# Reading a minibinder's interface with a DUF4879 protein

The target is a DUF4879 domain-containing protein from Pectobacteriaceae: MRISTKISFTLGMVVAALSPVYAQSVEEPVQTVITALDSPLADNPLYARSEQNTASAEHGPLRAPAPALSSVRVYSVYSAQKGGWQAVPSGTFSLSGYTGGTLRIAVLETGYGGNRIGWINGGQTSPYQVNAVCIVNGRYTETCPAGTIVSGWMAYFNADNLSSVVFRYQSTSINSPNRTLSTSLNIQ

The starting design is a minibinder of 87 residues: MITKEEILKNREAYQALVDFLEENSGGSGGGVPYEEVFEEVKDNEELREVFVLFLDADVVEIKAPGNEPVAYLDKKEAEEIRKIIRE

Here is the predicted structure of the unmutated complex.
Amino acid sequence: MRISTKISFTLGMVVAALSPVYAQSVEEPVQTVITALDSPLADNPLYARSEQNTASAEHGPLRAPAPALSSVRVYSVYSAQKGGWQAVPSGTFSLSGYTGGTLRIAVLETGYGGNRIGWINGGQTSPYQVNAVCIVNGRYTETCPAGTIVSGWMAYFNADNLSSVVFRYQSTSINSPNRTLSTSLNIQ
Amino acid sequence: MITKEEILKNREAYQALVDFLEENSGGSGGGVPYEEVFEEVKDNEELREVFVLFLDADVVEIKAPGNEPVAYLDKKEAEEIRKIIRE
């Protein structure tokens, strides 16, 4: 059997109908494949020891007595417009000139938590990748040698091809009572 | 530091956590993904407190041999805890 022509209309309609409005693939057909990126800790190193009160260190370096979740923050934002991972200083509320193309958010957790929830533009979302973070030679890394104790983790969120991002995140400490720590960032 | 008195004060929670970690480890000493332990203990204050004590005392250690955090129960410490519970 043979269709004479493709009248299937695939032909003209497709082209004419919607191209102007919905043909903008900038925000519409998001690919489901999420390619992992390198660690922002490579470009913006974080060192474990900056200053420690000897009273809490009990006479020298040691693991913390309790694995409390002590910090949750957006550590870095990958922006195609900015040319890669960009450090996000503590206390930053917003970033400008970041959107367009690949856009990823890296959240650093120090200590042990769980029940992680992220929101992008009000939509609840999960990280596409969560890597353990450990301390090797005084430096935080996502490449943990065998036998190394985990110190926290880096949670990665996909915001590719969005033109505006309102990001929120929370994690809940394993300790009792369960403290929930949160962070947020606006990206444009 | 976990004392015998601490264990005997809360036998059921210590037993439950040791059982959970052993039953859910990946074969012979493979460990339990940290997230699974968190989900097990998050709504039970006694289990959470025991888990934190296990971490503080190195009865459980969180490591990431494949970049995913995994909880490893020390076999010798688990045996000592079980002996105390049976007393």

The site consists mostly of target loops, with a few strand residues. The binder's third and fourth helices cover a patch that includes target Tyr112, Gly113, Gly114 and Ile174. Its first strand forms a backbone hydrogen bond with target Val150, and its second lies against target Ala132 and Trp153.

All structures here are computed models, and every binding outcome is a prediction drawn from them, not a measurement. Each variant is built on and compared with the current lead, which at first is the starting design.

## The first strand and the fourth helix

Does Ile62Phe strengthen the binder's hold on the target? No, predicted binding gets far weaker. In the binder's first strand, Ile62 rests against target Tyr112 and Val150 while its backbone hydrogen-bonds to that of Val150. With phenylalanine, the model cannot place the binder reliably. The ring may be too bulky for a spot where the two backbones must come close.

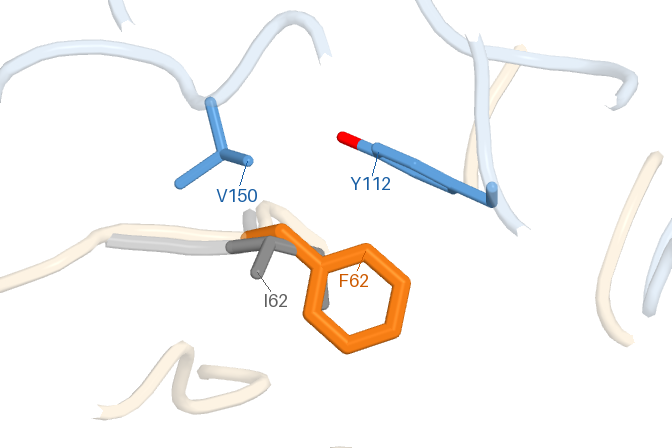
Ile62Phe is shown with the old side chain in gray, the new one in orange, and target Tyr112 and Val150 in blue. Only one of the repeated predictions is pictured each time, with dashes for its possible hydrogen bonds; the text goes by what most predictions agree on, which may be fewer bonds.

What is the effect of Glu45Gln on binding? It is neutral, with predicted binding essentially unaltered. Glu45, in the binder's fourth helix, touches target Ser176, whereas glutamine makes no lasting contact. Neither that contact nor the negative charge seems to contribute much, and the current lead keeps Glu45.

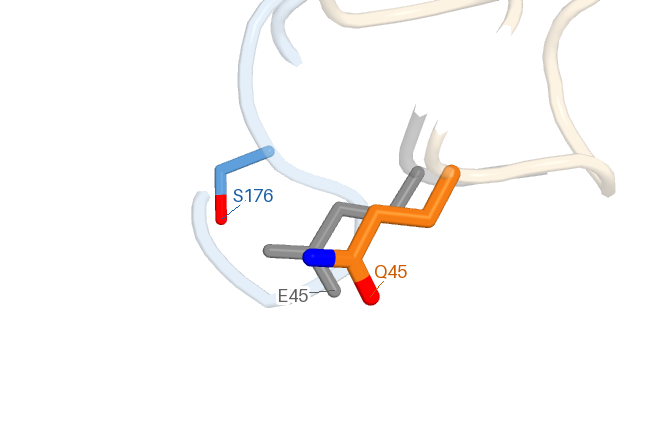
Glu45Gln is shown beside target Ser176.

Do Arg48Tyr and Ala64Val together leave the binder with a better or worse hold than the current lead? Far worse, the model predicts. Binder Arg48, in the fourth helix, lies against target Ile174 and Asn178 and hydrogen-bonds to Ser176 and Asn178. Binder Ala64, in the first strand, meets target Cys144. The variant has no dependable bound arrangement, and this pair alone cannot tell us which replacement is responsible.

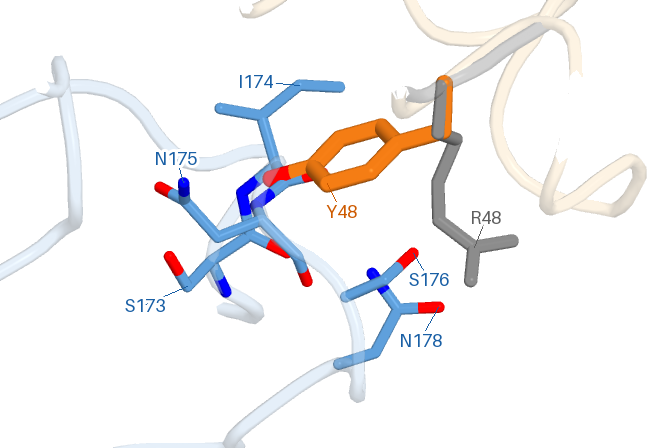
Arg48Tyr is overlaid on the earlier design's pose, near target Ile174, Ser176 and Asn178.

Does Ala64Val alone hurt or help? It hurts predicted binding badly. Where alanine fits against target Cys144, valine leaves the binder's position uncertain, probably because there is no room for its extra methyl groups. This replacement is enough to account for the previous loss, so the effect of Arg48Tyr remains unknown.

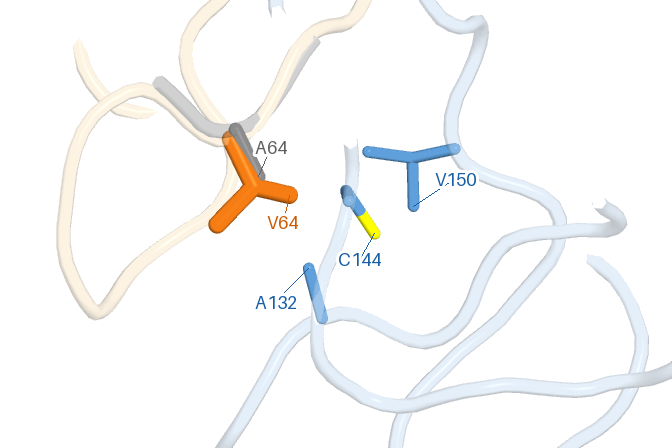
Ala64Val is overlaid on the earlier design's pose, with target Ala132, Cys144 and Val150.

In which direction, if any, does Ile62Lys move binding? Sharply downward, in the prediction. Isoleucine's contacts with target Tyr112 and Val150 give way to a complex the model cannot settle on. Lysine would bring a charge into nonpolar surroundings, which is usually costly. Taken with the phenylalanine result, this suggests that the position needs both hydrophobicity and a particular shape.

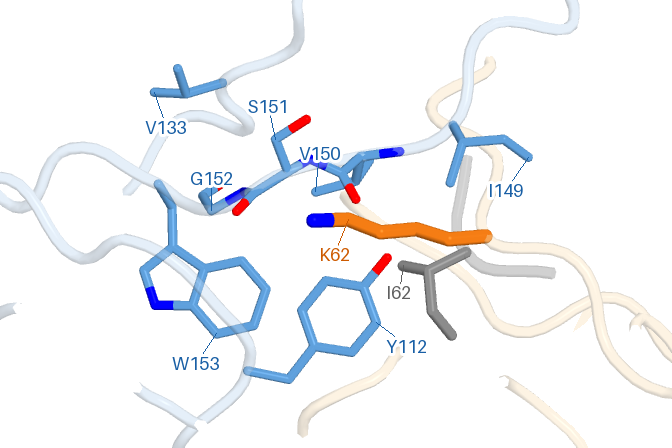
Ile62Lys is overlaid on the earlier design's pose, among target residues including Tyr112, Val150 and Trp153.

## The loops, the second strand and the end of the fourth helix

Is the Asp58Ser variant worse at binding than the current lead? No, it is predicted to be better. Asp58, in a binder loop, forms a salt bridge with target Arg63, while serine has no steady partner. The contacts do not explain the gain, although exposed salt bridges often contribute little because water already solvates both charges well. Ser58 is carried forward in the current lead.

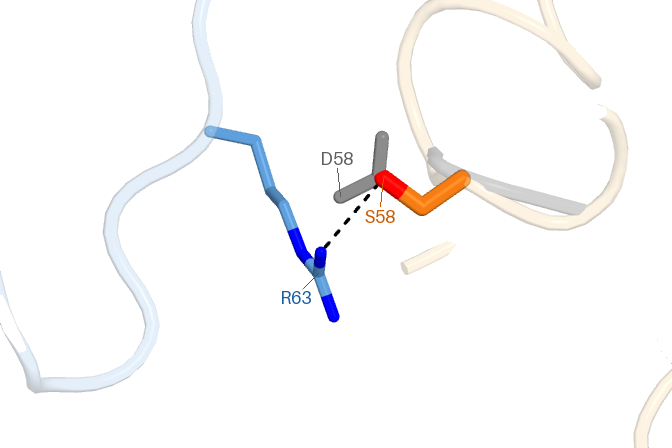
Asp58Ser is shown beside target Arg63.

Does Pro69Val tighten the binder's grip? No, binding is expected to be much weaker. Pro69, in the binder's second strand, sits against target Ala132 and Trp153, and with valine no convincing complex emerges. Valine branches right next to the backbone, and that shape may fit this space poorly.

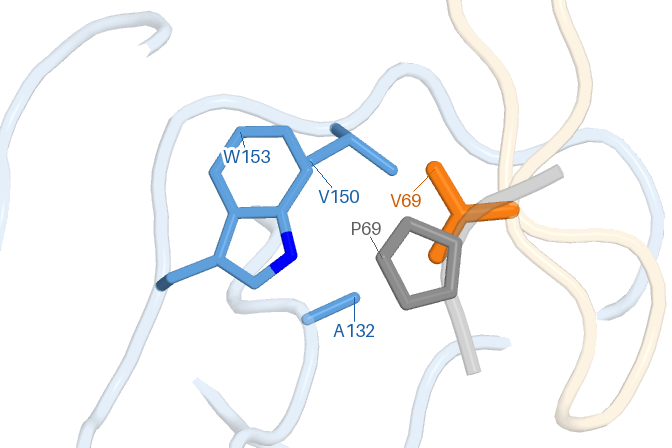
Pro69Val is shown with target Ala132, Val150 and Trp153.

How would you characterise the effect of Asp56Glu? It is neutral, as computed binding hardly changes. Asp56, in the binder's fourth helix, only grazes the target stretch from Arg63 to Ala66. The longer glutamate reaches target Pro67, but that contact brings no evident benefit, so Asp56 stays.

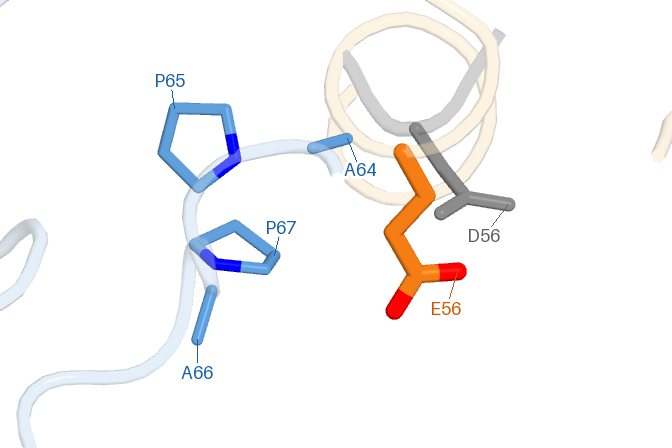
Asp56Glu is shown along target Ala64, Pro65, Ala66 and Pro67.

Does Pro69Ala leave the binder better or worse off than the current lead? Better, in predicted binding. Proline contacts target Ala132 and Trp153, and alanine keeps only the Trp153 contact, so added packing is not the explanation. A small, unbranched side chain may let the strand settle more comfortably than proline's ring or valine's fork does. Ala69 joins Ser58 in the current lead.

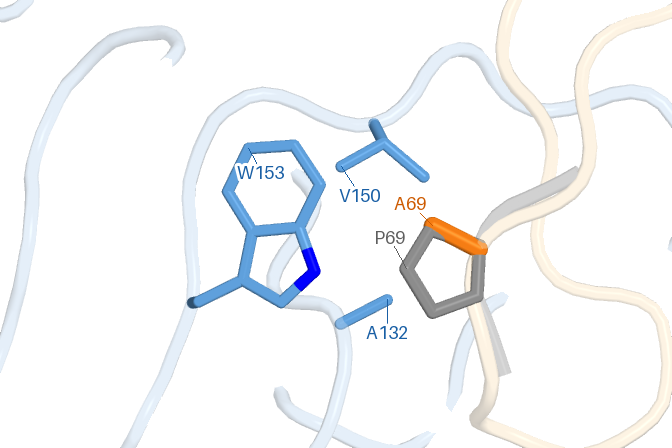
Pro69Ala is shown with target Ala132, Val150 and Trp153.

Does Asn67Asp hurt or help binding? Neither, according to the model. Both residues at this binder loop position make the same backbone hydrogen bond with target Ala132. A bond between backbones can survive a similarly shaped side chain, which probably explains the tolerance. Asn67 is retained.

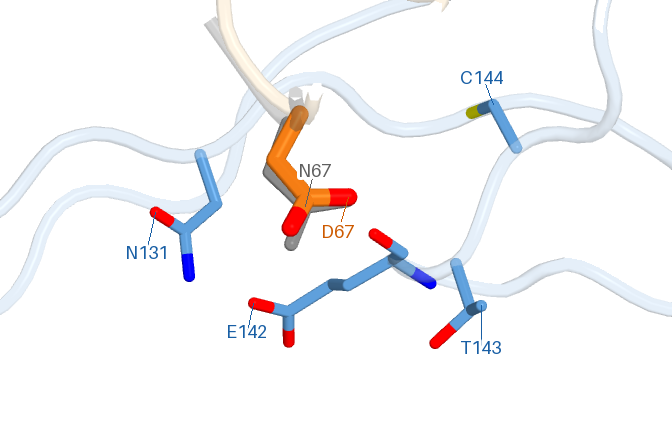
Asn67Asp is shown near target Asn131, Glu142, Thr143 and Cys144.

## The helical face and the strands beside it

Which way, if at all, does binding move with Phe38Arg? Steeply downward, by prediction. Phe38, in the binder's third helix, lies across target Gly113, Gly114, Asn115 and Ile174. Glycines leave the backbone exposed, offering a good seat for a flat ring. Arginine gives up this packing and puts a positive charge near target Arg116, where repulsion is likely.

The binder also shifts. Its Tyr34 loses contact with target Tyr112, and its Arg48 no longer packs against target Ile174 and Asn178. New hydrogen bonds, from binder Leu55 to target Ala66 and from binder Ser58 to target Arg63 and Ala64, evidently do not compensate.

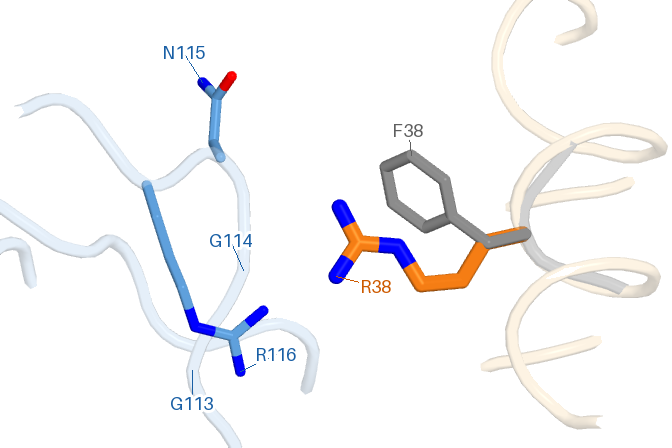
Phe38Arg is shown with the old binder overlaid on the new pose, beside target Gly113, Gly114, Asn115 and Arg116.

Is the variant with Asp56Pro and Ala64Val worse than the current lead? Yes, its predicted binding is far worse. In the current lead, binder Asp56 brushes target Arg63 and binder Ala64 meets target Cys144, but the variant cannot be placed with confidence. Proline can disturb a helix, yet Ala64Val is already damaging alone, so no separate cost can be assigned to Asp56Pro.

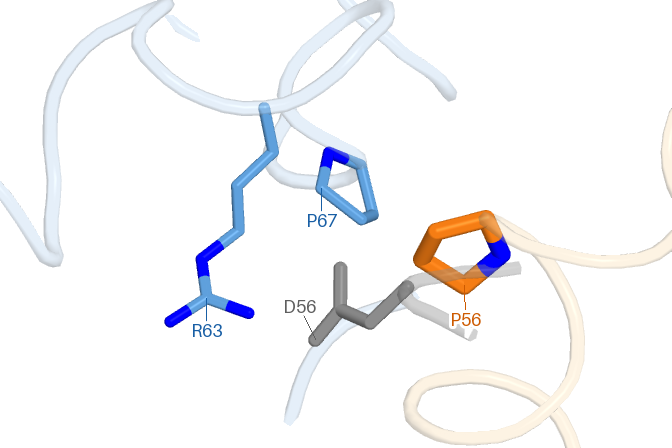
Asp56Pro is overlaid on the earlier design's pose, with target Arg63 and Pro67.

Do Glu35Trp and Ala69Val together strengthen the binder's hold? No, modelled binding becomes far weaker. Binder Glu35, in the third helix, forms a salt bridge with target Arg116, and binder Ala69 touches target Trp153. After both replacements, no reliable binding mode is found. Valine at position 69 has already caused a large loss by itself, so this says little about tryptophan at 35.

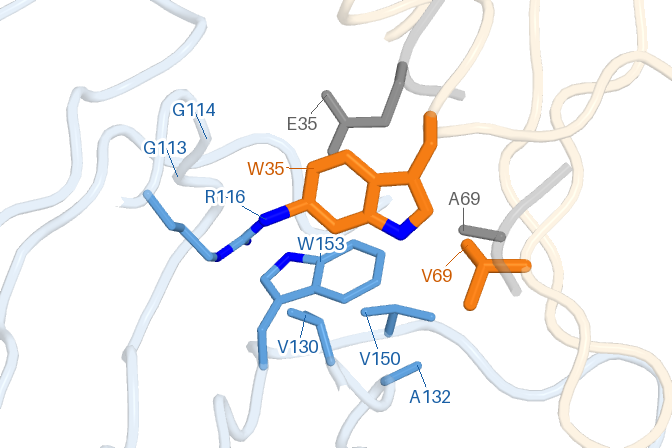
Ala69Val and Glu35Trp are shown with target residues including Arg116, Ala132, Val150 and Trp153.

What effect does Tyr34Ser have on binding? A very unfavourable one is predicted. Tyr34, in the binder's third helix, nestles against target Tyr112 and Trp153 and hydrogen-bonds to the backbone of Gly113. Serine scarcely reaches Trp153. The binder shifts, and its Glu35 loses the salt bridge to target Arg116, its Phe38 leaves target Asn115, and its Arg48 leaves target Ile174. The large ring appears to help position the whole helical face.

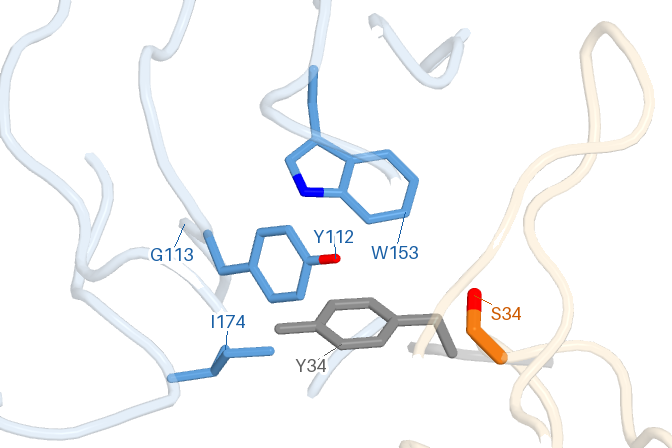
Tyr34Ser is shown with target Tyr112, Gly113, Trp153 and Ile174.

Does Asp56Gln leave the binder holding the target more or less tightly than the current lead? Neither, as predicted binding looks about equal. Binder Asp56 has only a glancing contact with target Arg63, while glutamine rests against target Ala66. As with glutamate, reaching this target loop brings no clear gain, and the charge seems unimportant. The current lead keeps Asp56.

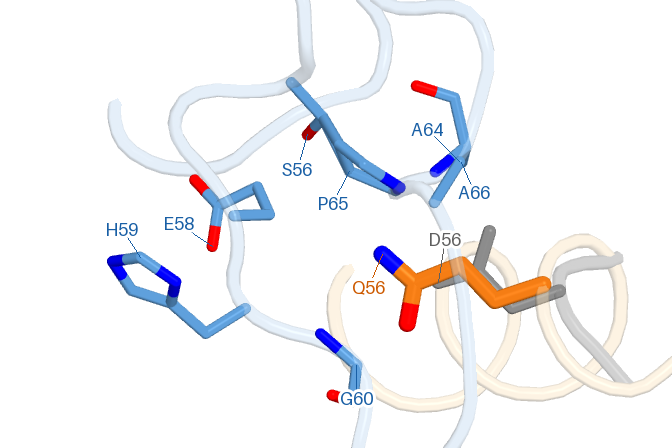
Asp56Gln is shown near target residues including Ala64, Pro65 and Ala66.

Does Lys63Tyr hurt or help? It does neither to predicted binding. Lys63, in the binder's first strand, lies along target Gly147 and Ile149. Tyrosine keeps those contacts and adds target Thr148, but binder Glu61 loses its contact with Ile149. The changes may offset each other, and Lys63 stays.

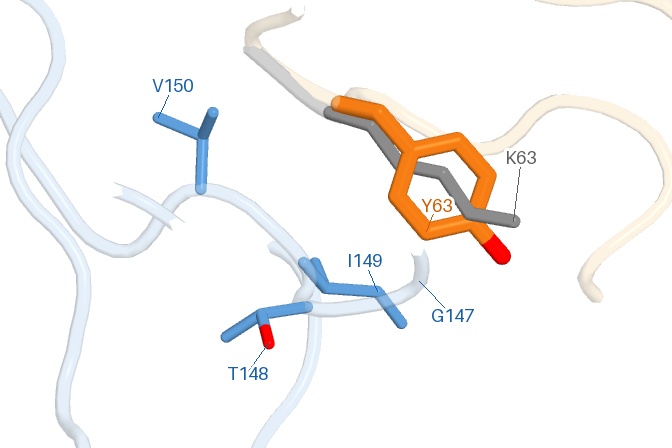
Lys63Tyr is shown along target Gly147, Thr148, Ile149 and Val150.

In which direction, if any, do Tyr34Trp and Pro65Glu together move binding? Upward, with improved predicted binding making this variant the current lead. Tryptophan preserves tyrosine's contacts with target Tyr112 and Trp153 and the hydrogen bond to the Gly113 backbone, and it also reaches Ile174. In the binder's first strand, Pro65 has no stable contact, whereas glutamate skims target Ala146 and Gly147.

Elsewhere, binder Phe38 gains a contact with target Thr172, and binder Ala64 gains backbone hydrogen bonds with target Gly147 and Thr148. The larger ring may fill its site better, and removing proline may free the strand to pair with the target. Neither replacement is tested alone, so the gain belongs to the pair.

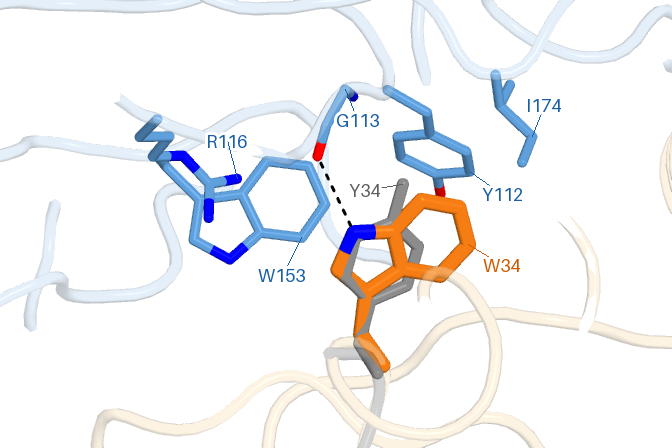
Tyr34Trp is shown with target Tyr112, Gly113, Arg116, Trp153 and Ile174.

## The interface as a whole

The best design carries Tyr34Trp, Asp58Ser, Pro65Glu and Pro69Ala. It is predicted to bind far better than the starting design, and its interface is modelled with confidence.

Its sequence is: MITKEEILKNREAYQALVDFLEENSGGSGGGVPWEEVFEEVKDNEELREVFVLFLDASVVEIKAEGNEAVAYLDKKEAEEIRKIIRE

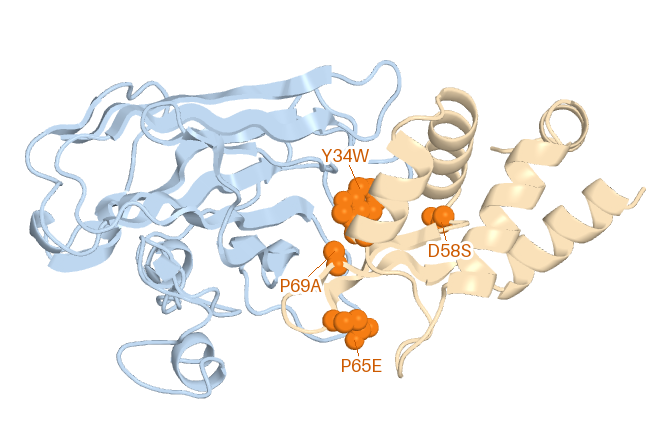
The final complex is shown with the target in pale blue, the binder in pale orange, and side chains that differ from the start as orange spheres.

On the helical face, the predictions favour aromatic rings at binder positions 34 and 38. Position 34 suits tryptophan or tyrosine, which can lie against target Tyr112 and Trp153 while hydrogen-bonding to Gly113. Position 38 suits phenylalanine, spread over the target's glycine pair and Ile174. Serine at 34 and arginine at 38 are both strongly disfavoured. Binder Arg48, Phe51, Val52 and Leu55 extend this face, though no variant isolates their contributions.

Along the strands, the predictions favour backbone pairing with the target's Gly147 to Val150 stretch, supported by side chains that fit closely. That means isoleucine at binder position 62, alanine at 64 against target Cys144, and alanine at 69 against target Val150 and Trp153. They argue against phenylalanine or lysine at 62, and valine at 64 or 69.

There is more freedom at binder positions 45, 56, 63 and 67, where the single replacements tried leave predicted binding about level, and at 58 serine is preferred to a salt-bridging aspartate. Overall, the predictions favour a binder that keeps its aromatic rings seated and its strands close to the target, with little reward for extra side-chain contacts around the edges.